The surface that this antibody Fv covers on its target, a galectin from Delphinidae, is a stretch of β-sheet bordered by loops. It presents arginines and tryptophans, a few aliphatic side chains and a scattering of acidic residues.

Target sequence: MPPVYTLPHKISPVNGFEVGTVLRIRGVVPKDAARFYINLLCSDDPDSDIVLHFNPRLDESSVVMNTWKCGEWGLEELGFGPAFQRGERFDMLIIAQKDGFQVVIGDEEYHHYRYRISPERAFRCEVGGDVQLEFVKLF

Starting design: VH: QVQLVQSGAEVKKPGASVKVSCKAFGYTFLNYRMHWVRQAPGQGLEWVGWIRPLVGKTNYAQKFQGRVTMTRDTSISTAYMELSRLRSDDTAVYYCARLDDPDNPRNQKAYWGQGTMVTVSS VL: DIQMTQSPSSVSASVGDRVTIACRASQSVGSYLNWYQQRPGKAPQLLIYAASSLASGVPSRFSGSGSGTDFTLTINSLQPEDFATYYCQQARYRPLTFGGGTKLEIK

Modelled complex:
């Protein structure tokens, strides 16, 4: 059986997200899911800046991506298409490139999110909401 | 300091339309959805819908689909809600609100306008 | 649509009392449950989000608990400014839906 994670699940990269760092996430979207998130955070502080907020919204048929900086959300970026479906498994990568995160879902490029906060400040990764995690690993 | 300032009270006859405005201050208007919620006298709160100011995309509660139109003018940070074919049971206070999305439990906030009383009577 | 049922619909209490207000959702909303306070003639104000997190500036005498379908707002040691109507609101599914309210009156 795949491992069961208690949510929210946290991991802490040693050096932040240097260029070339890859976060891989596999999971299942529950049949009753509304939303889930992956946050790349600067710290465990409740008010921590969020370098990337990656937020699949089954209830809105979209993926919202944003940055929380100095107490405020920035401008939303939207991902389209059926990247996440209720009751289905997903396998995704978040790849730190020179100028942004490259998001890959099911071996297809999905969205490029240009940095608004240096990825090397992302010392925490948090996954939570309506998702059943099966695998989370940094490379 | 975040503030939402709404247009003044309206009295309308059945069958008419009303357009309520909501001007936003103290935050980046384009970055947050604007919700509309109404409250009939002595009654609870009822969600009408939201608009995303950046692109103008809307989502309406089914009950209002076909009678409500939400728009915005981004140059003056103002959202609008227009309700047509008014009935007496549309009499309510109409609020605009910035209700931060529940998709991340960090620092959720809510800011409400002062409300606009719309009275529908013969 | 998710039906939100609050109980009681009203309660009389004295300054210093502890009050508990219940909210039940017709299906699971996880932790996507907010509580609002509304004073007469005023707009609602957010008290609790994510079932149990206090909004900015809310006194610690307010607390929220629960998940799934059953939620509770507790007010310890009531103050004069706490006499108002309280609403729960689910935020997991559209349309957003509110409970019918609980009016807290001074005894």
């Amino acid at each position: 059986m795949p491992p069961v994670y208690t949510l929210p699940h946290k991991i802490s990269p040693v050096n932040g997200f240097e260029v070339g760092t890859v976060l891989r996430i596999r999971g299942v979207v529950p049949k009753d899911a509304a939303r889930f998130y992956i946050n790349l955070l600067c710290s465990d502080d409740p008010d921590s800046d969020i370098v990337l907020h990656f937020n699949p919204r089954l209830d809105e048929s979209s993926v919202v991506m944003n940055t929380w900086k100095c107490g405020e959300w920035g401008l939303e970026e939207l991902g389209f298409g059926p990247a996440f479906q209720r009751g289905e498994r997903f396998d995704m990568l978040i790849i730190a490139q020179k100028d942004g995160f490259q998001v890959v879902i099911g071996d297809e490029e999905y969205h490029h999110y240009r940095y608004r906060i240096s990825p090397e400040r992302a010392f925490r990764c948090e996954v939570g909401g309506d998702v059943q995690l099966e695998f989370v690993k940094l490379f | 300091q975040v503030q939402l300032v709404q247009s003044g009270a309206e009295v309308k006859k059945p069958g008419a339309s009303v357009k309520v405005s909501c001007k936003a201050f103290g935050y980046t208007f384009l970055n947050y959805r604007m919700h509309w919620v109404r409250q009939a006298p002595g009654q609870g709160l009822e969600w009408v819908g939201w608009i995303r100011p950046l692109v103008g995309k809307t989502n309406y509660a089914q009950k209002f689909q076909g009678r409500v139109t939400m728009t915005r003018d981004t140059s003056i940070s103002t959202a609008y809600m227009e309700l047509s074919r008014l009935r007496s049971d549309d009499t309510a206070v109409y609020y605009c609100a910035r209700l931060d999305d529940p998709d991340n439990p960090r620092n959720q906030k809510a800011y409400w306008g002062q409300g606009t009383m719309v009275t529908v009577s013969s | 649509d998710i039906q939100m049922t609050q109980s009681p619909s009203s309660v009389s209490a004295s300054v210093g009392d502890r009050v508990t207000i219940a909210c039940r959702a017709s299906q699971s909303v996880g932790s996507y449950l907010n509580w609002y306070q509304q004073r007469p003639g005023k707009a609602p104000q957010l008290l609790i989000y994510a079932a149990s997190s206090l909004a900015s500036g809310v006194p610690s005498r307010f607390s929220g608990s629960g998940s799934g379908t059953d939620f509770t707002l507790t007010i310890n040691s009531l103050q004069p400014e706490d006499f108002a109507t309280y609403y729960c609101q689910q935020a997991r599914y559209r349309p957003l839906t509110f409970g019918g309210g609980t009016k807290l009156e001074i005894k």

Residues are numbered sequentially along each chain, not by an antibody scheme. Binder residues are marked heavy or light, and all others belong to the target. Every structure and change in binding comes from a computational model's assessment of the interface, not from measurement. Each round mutates the template, the best design up to that point.

## Round 1: heavy 109, light 93 and 94

For K to R at heavy position 109, Y to S at light position 93 and R to E at light position 94, the model expects binding to fall. In the template, light Y93 hydrogen-bonds to the D32 backbone and rests on A34, while light R94 bonds to the D59 backbone and lies against E60. Heavy K109 has no stable partner. The variant cannot be placed reliably, and no single mutation can be blamed. The starting design remains the template.

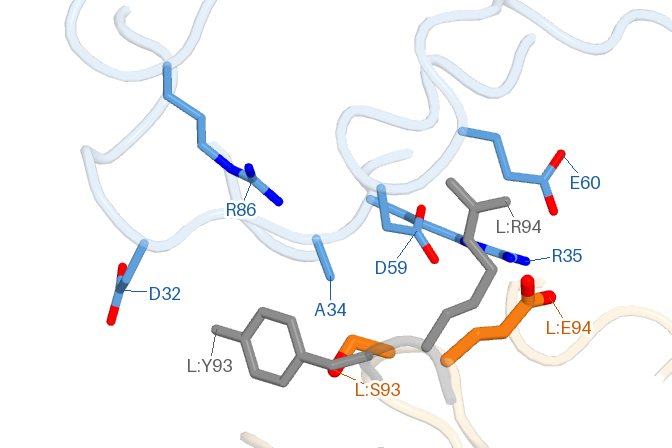
Light Y93S and R94E near D32, A34, D59 and E60, with old side chains in gray, new ones in orange and target residues in blue. The close-ups each come from a single predicted structure, whose polar contacts are dashed; the description keeps to bonds found in a majority of the models.

## Round 2: heavy 106

The mutation is R to E at heavy position 106, and it is predicted to be strongly destabilizing for binding. This CDR-H3 arginine lies against L41 and I50, hydrogen-bonds to the backbone of D45 and P46, and forms a salt bridge with E126. Glutamate cannot supply those polar interactions, which probably matters in this template, although the variant's pose is uncertain. It is not kept.

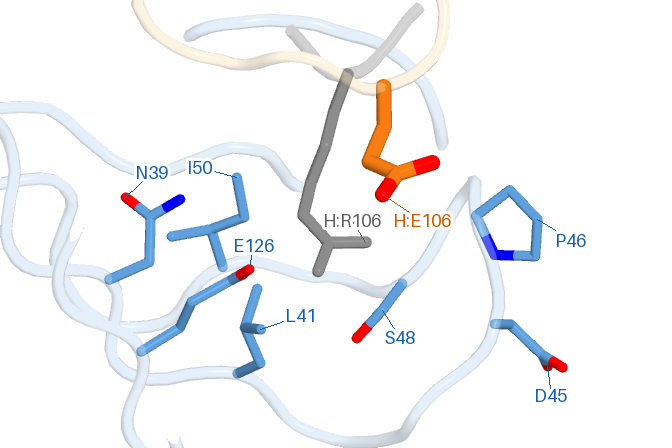
Heavy R106E beside L41, D45, P46, I50 and E126.

## Round 3: heavy 52

Following R to N at heavy position 52, the antibody is predicted to bind more tightly. In CDR-H2, a salt bridge to E76 and contact with L78 give way to a hydrogen bond to E76. Nearby, heavy W50 meets E60, heavy L30 meets L75, and heavy L54 shifts from L75 to E76. The shorter side chain may let these loops settle better, outweighing losses such as the salt bridge from heavy D103 to R57. This variant becomes the template.

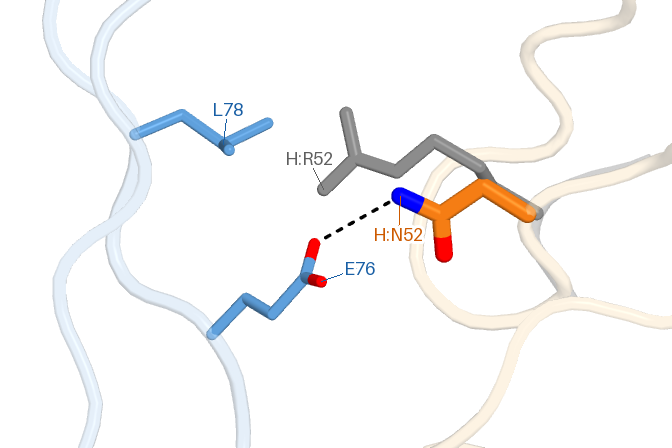
Heavy R52N with E76 and L78.

## Round 4: heavy 32, 50 and 103

Should the heavy chain take Y to M at position 32, W to N at position 50 and D to Q at position 103, recognition is expected to stay about the same. Heavy M32 still leans on W73, though without the tyrosine's hydrogen bond to its backbone. Heavy N50 gives up the contact with E60, and heavy Q103 stays against R35. The retained packing may suffice, or opposing effects may cancel. The template is unchanged.

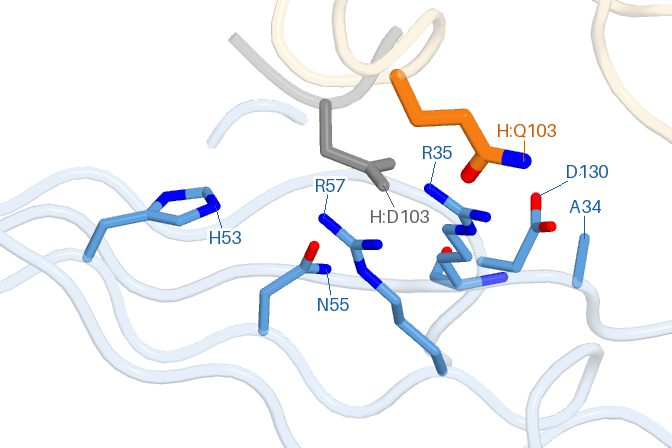
Heavy D103Q near R35, H53, N55 and R57.

## Round 5: heavy 106

For R to E at heavy position 106, now alongside heavy N52, the model expects binding to fall sharply. Here the arginine touches L41 and P46 and donates a hydrogen bond to the P46 backbone. The variant again has no dependable pose. Since this template shows no salt bridge to E126, loss of that pair is unlikely to be the whole explanation. The mutation is set aside.

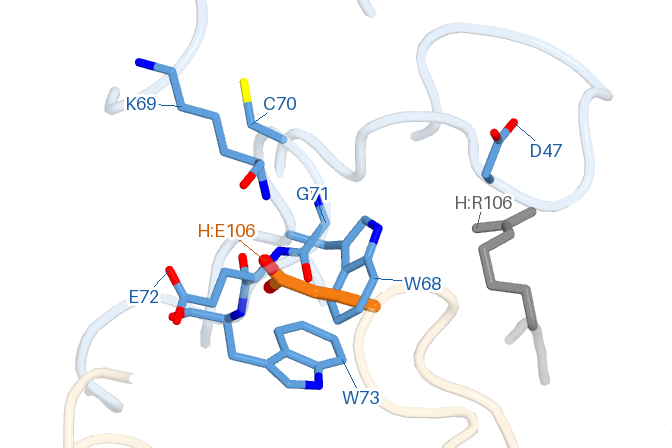
Heavy R106E laid onto the earlier design's pose, near D47, W68, E72 and W73.

## Round 6: heavy 54 and 106, light 94

This variant combines L to G at heavy position 54, R to E at heavy position 106 and R to E at light position 94, and the computed verdict is that it stabilizes binding. Heavy G54 gives up the leucine's contact with E76 and only grazes L75. Heavy E106 lies against D47 and W68 instead of L41 and P46, and light E94 sits near D59 and E60 without the arginine's hydrogen bond.

Both glutamates thus approach like charges, which hardly explains a gain. The benefit may arise elsewhere, as heavy N31 bonds to the L75 backbone and heavy N104 meets W68 and bonds to W73. No mutation can be credited alone, but the effect of heavy E106 evidently depends on its context. All three enter the template.

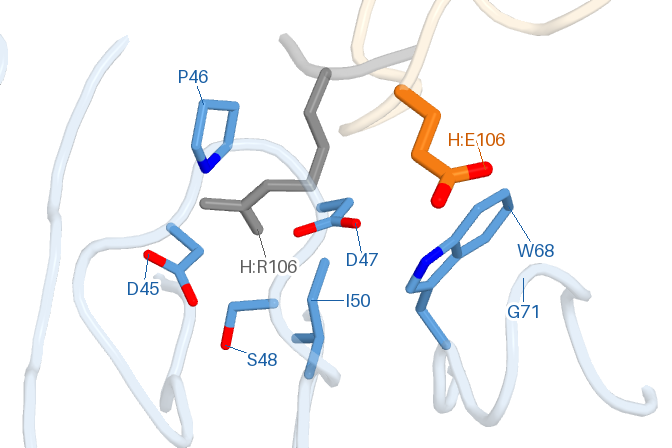
Heavy R106E among P46, D47, I50 and W68.

## Round 7: heavy 30 and 31, light 93

Following L to V at heavy position 30, N to Y at heavy position 31 and Y to K at light position 93, the antibody is predicted to bind far less tightly. Heavy L30 only brushes L75, but heavy N31 hydrogen-bonds to the backbone of W73 and L75, and light Y93 engages D32 and A34. Disturbing these backbone bonds is a plausible cause, though the variant has no reliable pose to confirm it. The template stands.

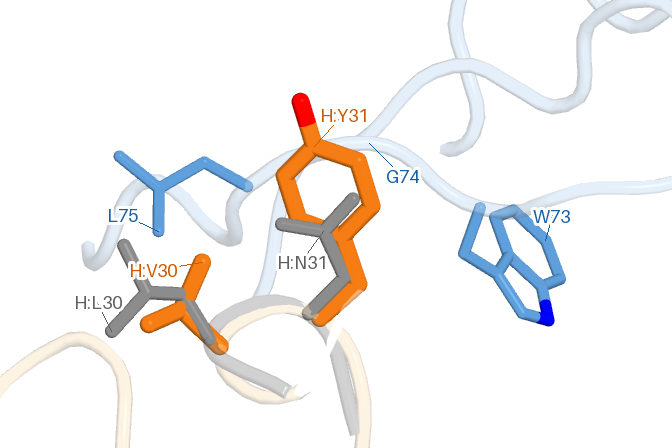
Heavy N31Y and L30V laid onto the earlier design's pose, beside W73, G74 and L75.

## Round 8: heavy 104

Should N to P be made at heavy position 104, modelled recognition continues essentially unaltered. The asparagine touches W68 and hydrogen-bonds to W73, whereas proline nestles against I50 and W73. Compact nonpolar contact appears to compensate for the lost bond, perhaps helped by heavy E106 moving away from D47. The template keeps its asparagine.

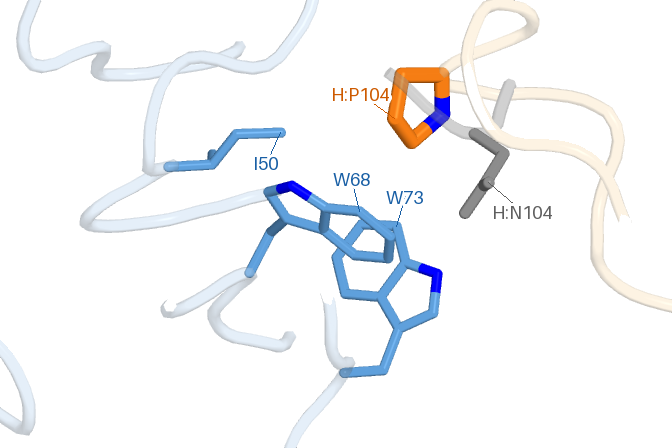
Heavy N104P with I50, W68 and W73.

## Round 9: heavy 109

For K to R at heavy position 109, the model expects binding to rise. Neither side chain makes lasting contact with the target from this CDR-H3 site, so direct contacts do not explain the gain. Light E94 does lose its close approach to the charge of D59, which may reflect an indirect adjustment of the pose. Heavy R109 is carried forward.

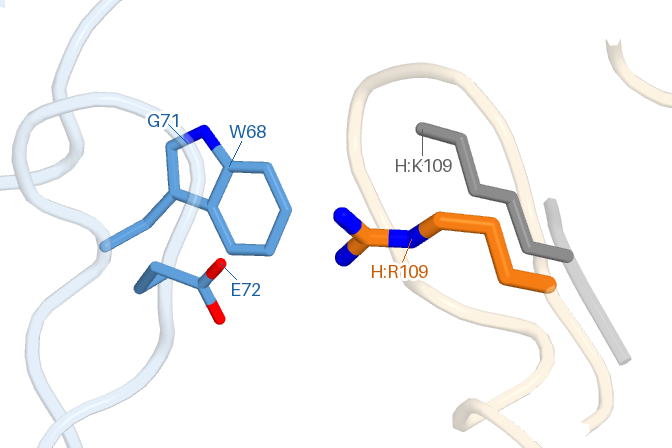
Heavy K109R, shown with W68, G71 and E72.

## Round 10: heavy 50, 52 and 105

The heavy-chain mutations are W to K at position 50, N to S at position 52 and P to Y at position 105, and together they are predicted to destabilize binding severely. Heavy K50 adds a salt bridge to E60 but brings positive charge close to R35 and R57. Heavy S52 loses the hydrogen bond to E76. Heavy Y105 keeps the proline's contact with I50 but exchanges W68 for L41 and P46, while heavy N104 releases W68 and W73. Any of these changes could contribute, and none is kept.

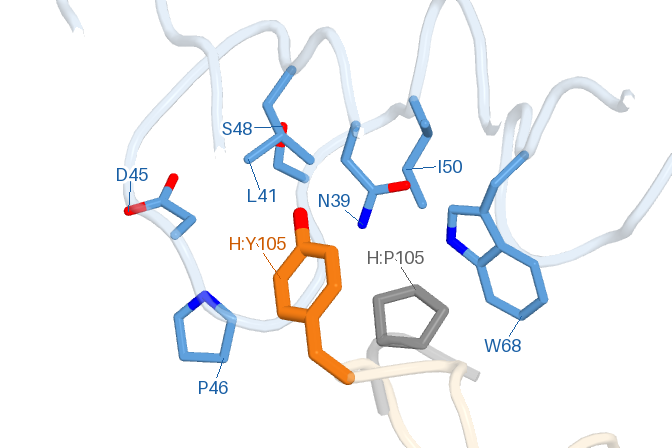
Heavy P105Y near L41, P46, I50 and W68.

## Round 11: light 94

Following E to D at light position 94, the antibody is expected to bind less tightly. Both CDR-L3 residues hydrogen-bond to D59 through their own backbone, and both lie near E60. Aspartate, however, loses the packing against D59 and brings its charge close to that residue. The shorter side chain probably has less freedom to escape repulsion. Light E94 stays.

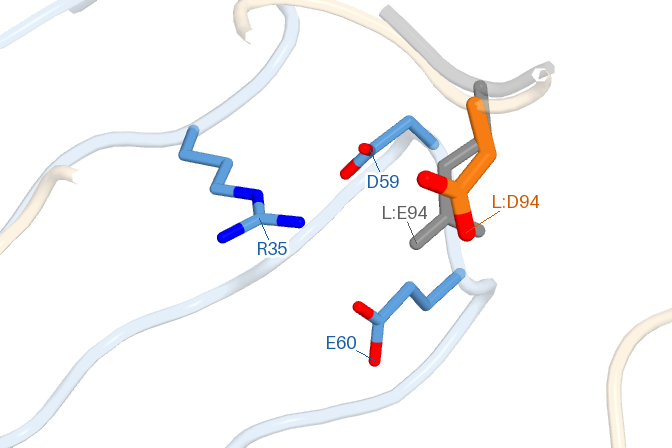
Light E94D with R35, D59 and E60.

## Round 12: heavy 105

Should P to Y be made alone at heavy position 105, predicted recognition deteriorates greatly. Tyrosine again reaches L41 and P46 at the expense of W68, and heavy D101 and D103 lose their salt bridges to R35. The large ring, or the loss of proline's rigidity, probably displaces CDR-H3. This could account for much of round 10, though it does not show the other mutations there to be harmless. Proline is retained.

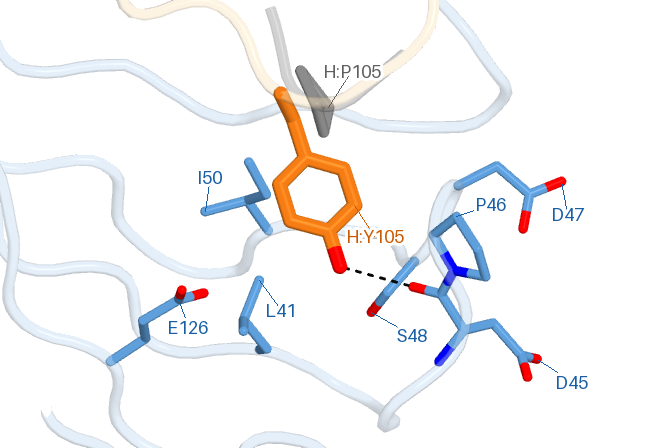
Heavy P105Y beside L41, P46, I50 and E126.

## Round 13: heavy 32

For Y to P at heavy position 32, the model expects a large fall in binding. The CDR-H1 tyrosine lies against W73 and hydrogen-bonds to its backbone and to E72. Proline maintains none of this, and heavy N31 also slips off G74. Because methionine preserves contact with W73 in the neutral variant of round 4, reaching that tryptophan may be the main requirement, although proline may also distort the loop. The template is unchanged.

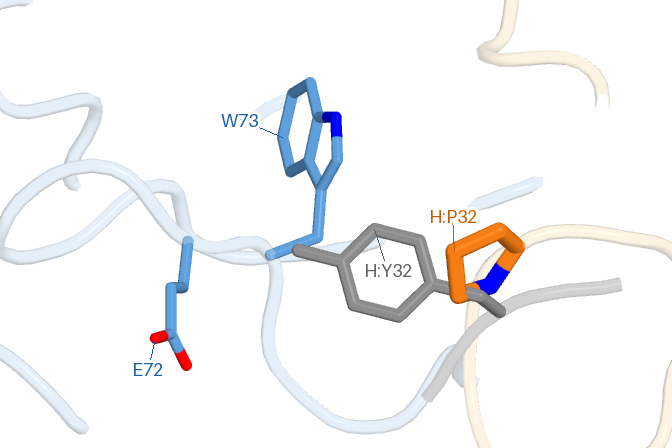
Heavy Y32P with E72 and W73.

## Round 14: heavy 104

With N to F at heavy position 104, the computed verdict is a marked destabilization of binding. Phenylalanine only skims N39, I50 and W73, replacing neither the W68 contact nor the W73 hydrogen bond. R35 loses its pairing with heavy D101 and D103 and pairs with light E94 instead. Since proline is tolerated here, bulk is a likelier problem than hydrophobicity. The mutation is discarded.

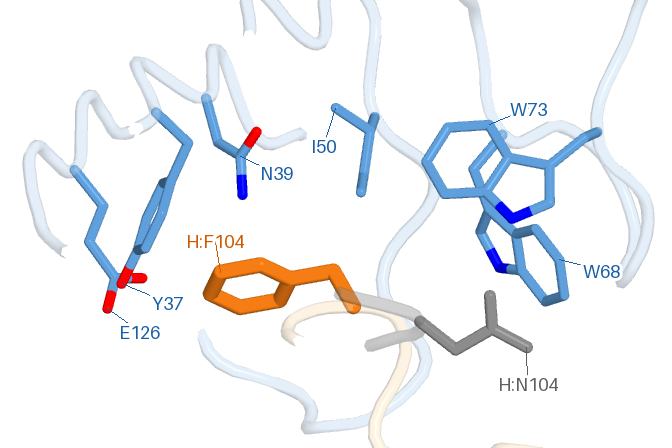
Heavy N104F among N39, I50, W68 and W73.

## Round 15: light 93

Following Y to D at light position 93, the antibody is predicted to bind much more weakly. The tyrosine's hydrogen bond to the D32 backbone and its contact with A34 disappear, leaving only glancing contact with D59 and R86. Light E94 also loses its backbone bond to D59. Aspartate seems too short for the site, and its charge may suit these acidic neighbours poorly. Tyrosine stays in the template.

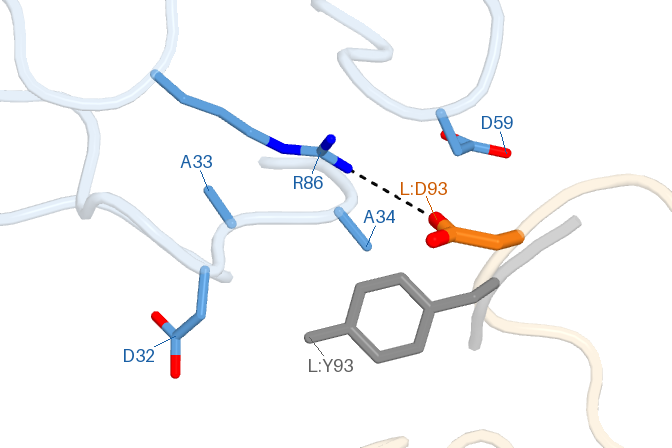
Light Y93D near D32, A34, D59 and R86.

## Round 16: heavy 30

Should L to W be made at heavy position 30, recognition is expected to deteriorate severely. Both side chains scarcely reach L75, so the local contacts offer no explanation. Elsewhere, heavy T28 and N31 gain hydrogen bonds to E72, but heavy D103 leaves H53, heavy N104 loses its bond to W73 and light E94 its bond to D59. The bulky indole may shift the whole interface. It is not adopted.

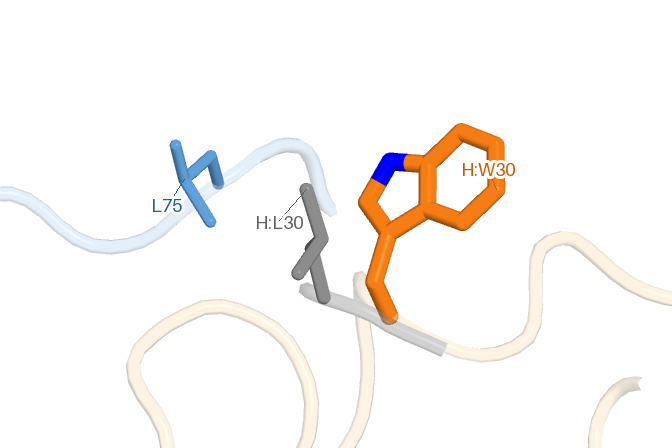
Heavy L30W beside L75.

## Round 17: light 93

For Y to T at light position 93, the model expects binding to fall. Threonine makes only marginal contact with A34 and D59 and does not bond to the D32 backbone. R35 again pairs with light E94 and loses its salt bridge to heavy D103. The penalty is smaller than with aspartate, perhaps because threonine lacks reach but adds no negative charge. The template is retained.

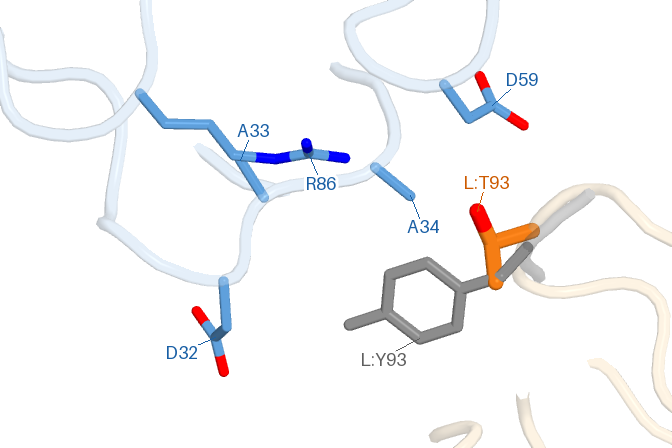
Light Y93T with D32, A34 and D59.

## The resulting design and its interface

The best design is the variant from round 9, which is predicted to bind far better than the start and has a confidently modelled interface. Its heavy chain carries R to N at position 52, L to G at position 54, R to E at position 106 and K to R at position 109, and its light chain carries R to E at position 94.

Final design: VH: QVQLVQSGAEVKKPGASVKVSCKAFGYTFLNYRMHWVRQAPGQGLEWVGWINPGVGKTNYAQKFQGRVTMTRDTSISTAYMELSRLRSDDTAVYYCARLDDPDNPENQRAYWGQGTMVTVSS VL: DIQMTQSPSSVSASVGDRVTIACRASQSVGSYLNWYQQRPGKAPQLLIYAASSLASGVPSRFSGSGSGTDFTLTINSLQPEDFATYYCQQARYEPLTFGGGTKLEIK

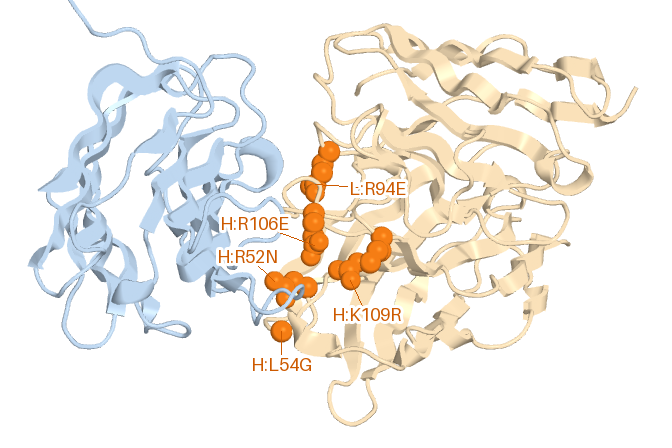
The whole final complex, with the target in pale blue, the binder in pale orange and the side chains that differ from the start as orange spheres.

The predictions favor a CDR-H3 that offers acidic residues to the target's arginines and compact ones to its hydrophobic patch. Heavy D101 pairs with R35 and R57, and heavy D103 with R35, although glutamine at the latter site is tolerated in one combination. Against I50, W68 and W73, the preference is for asparagine or proline at heavy position 104 and proline at heavy position 105.

Around this centre, the predictions favor heavy N31 bonding to the backbone of W73 and L75, a side chain at heavy position 32 long enough to lie on W73, and asparagine over arginine at heavy position 52, facing E76. Heavy R33 pairs with E60 and E76, and light R92 with D130, though neither is varied here. Light position 93 does best with tyrosine reaching D32 and A34, and light position 94 with glutamate rather than aspartate. Arginine is preferred to lysine at heavy position 109, with no direct contact to explain why.

The predictions disfavor large aromatics at heavy positions 30, 104 and 105, proline at heavy position 32 and short side chains at light position 93. They also disfavor reversing the charge at heavy position 106 in isolation, since that mutation appears in an improved design only together with heavy G54 and light E94.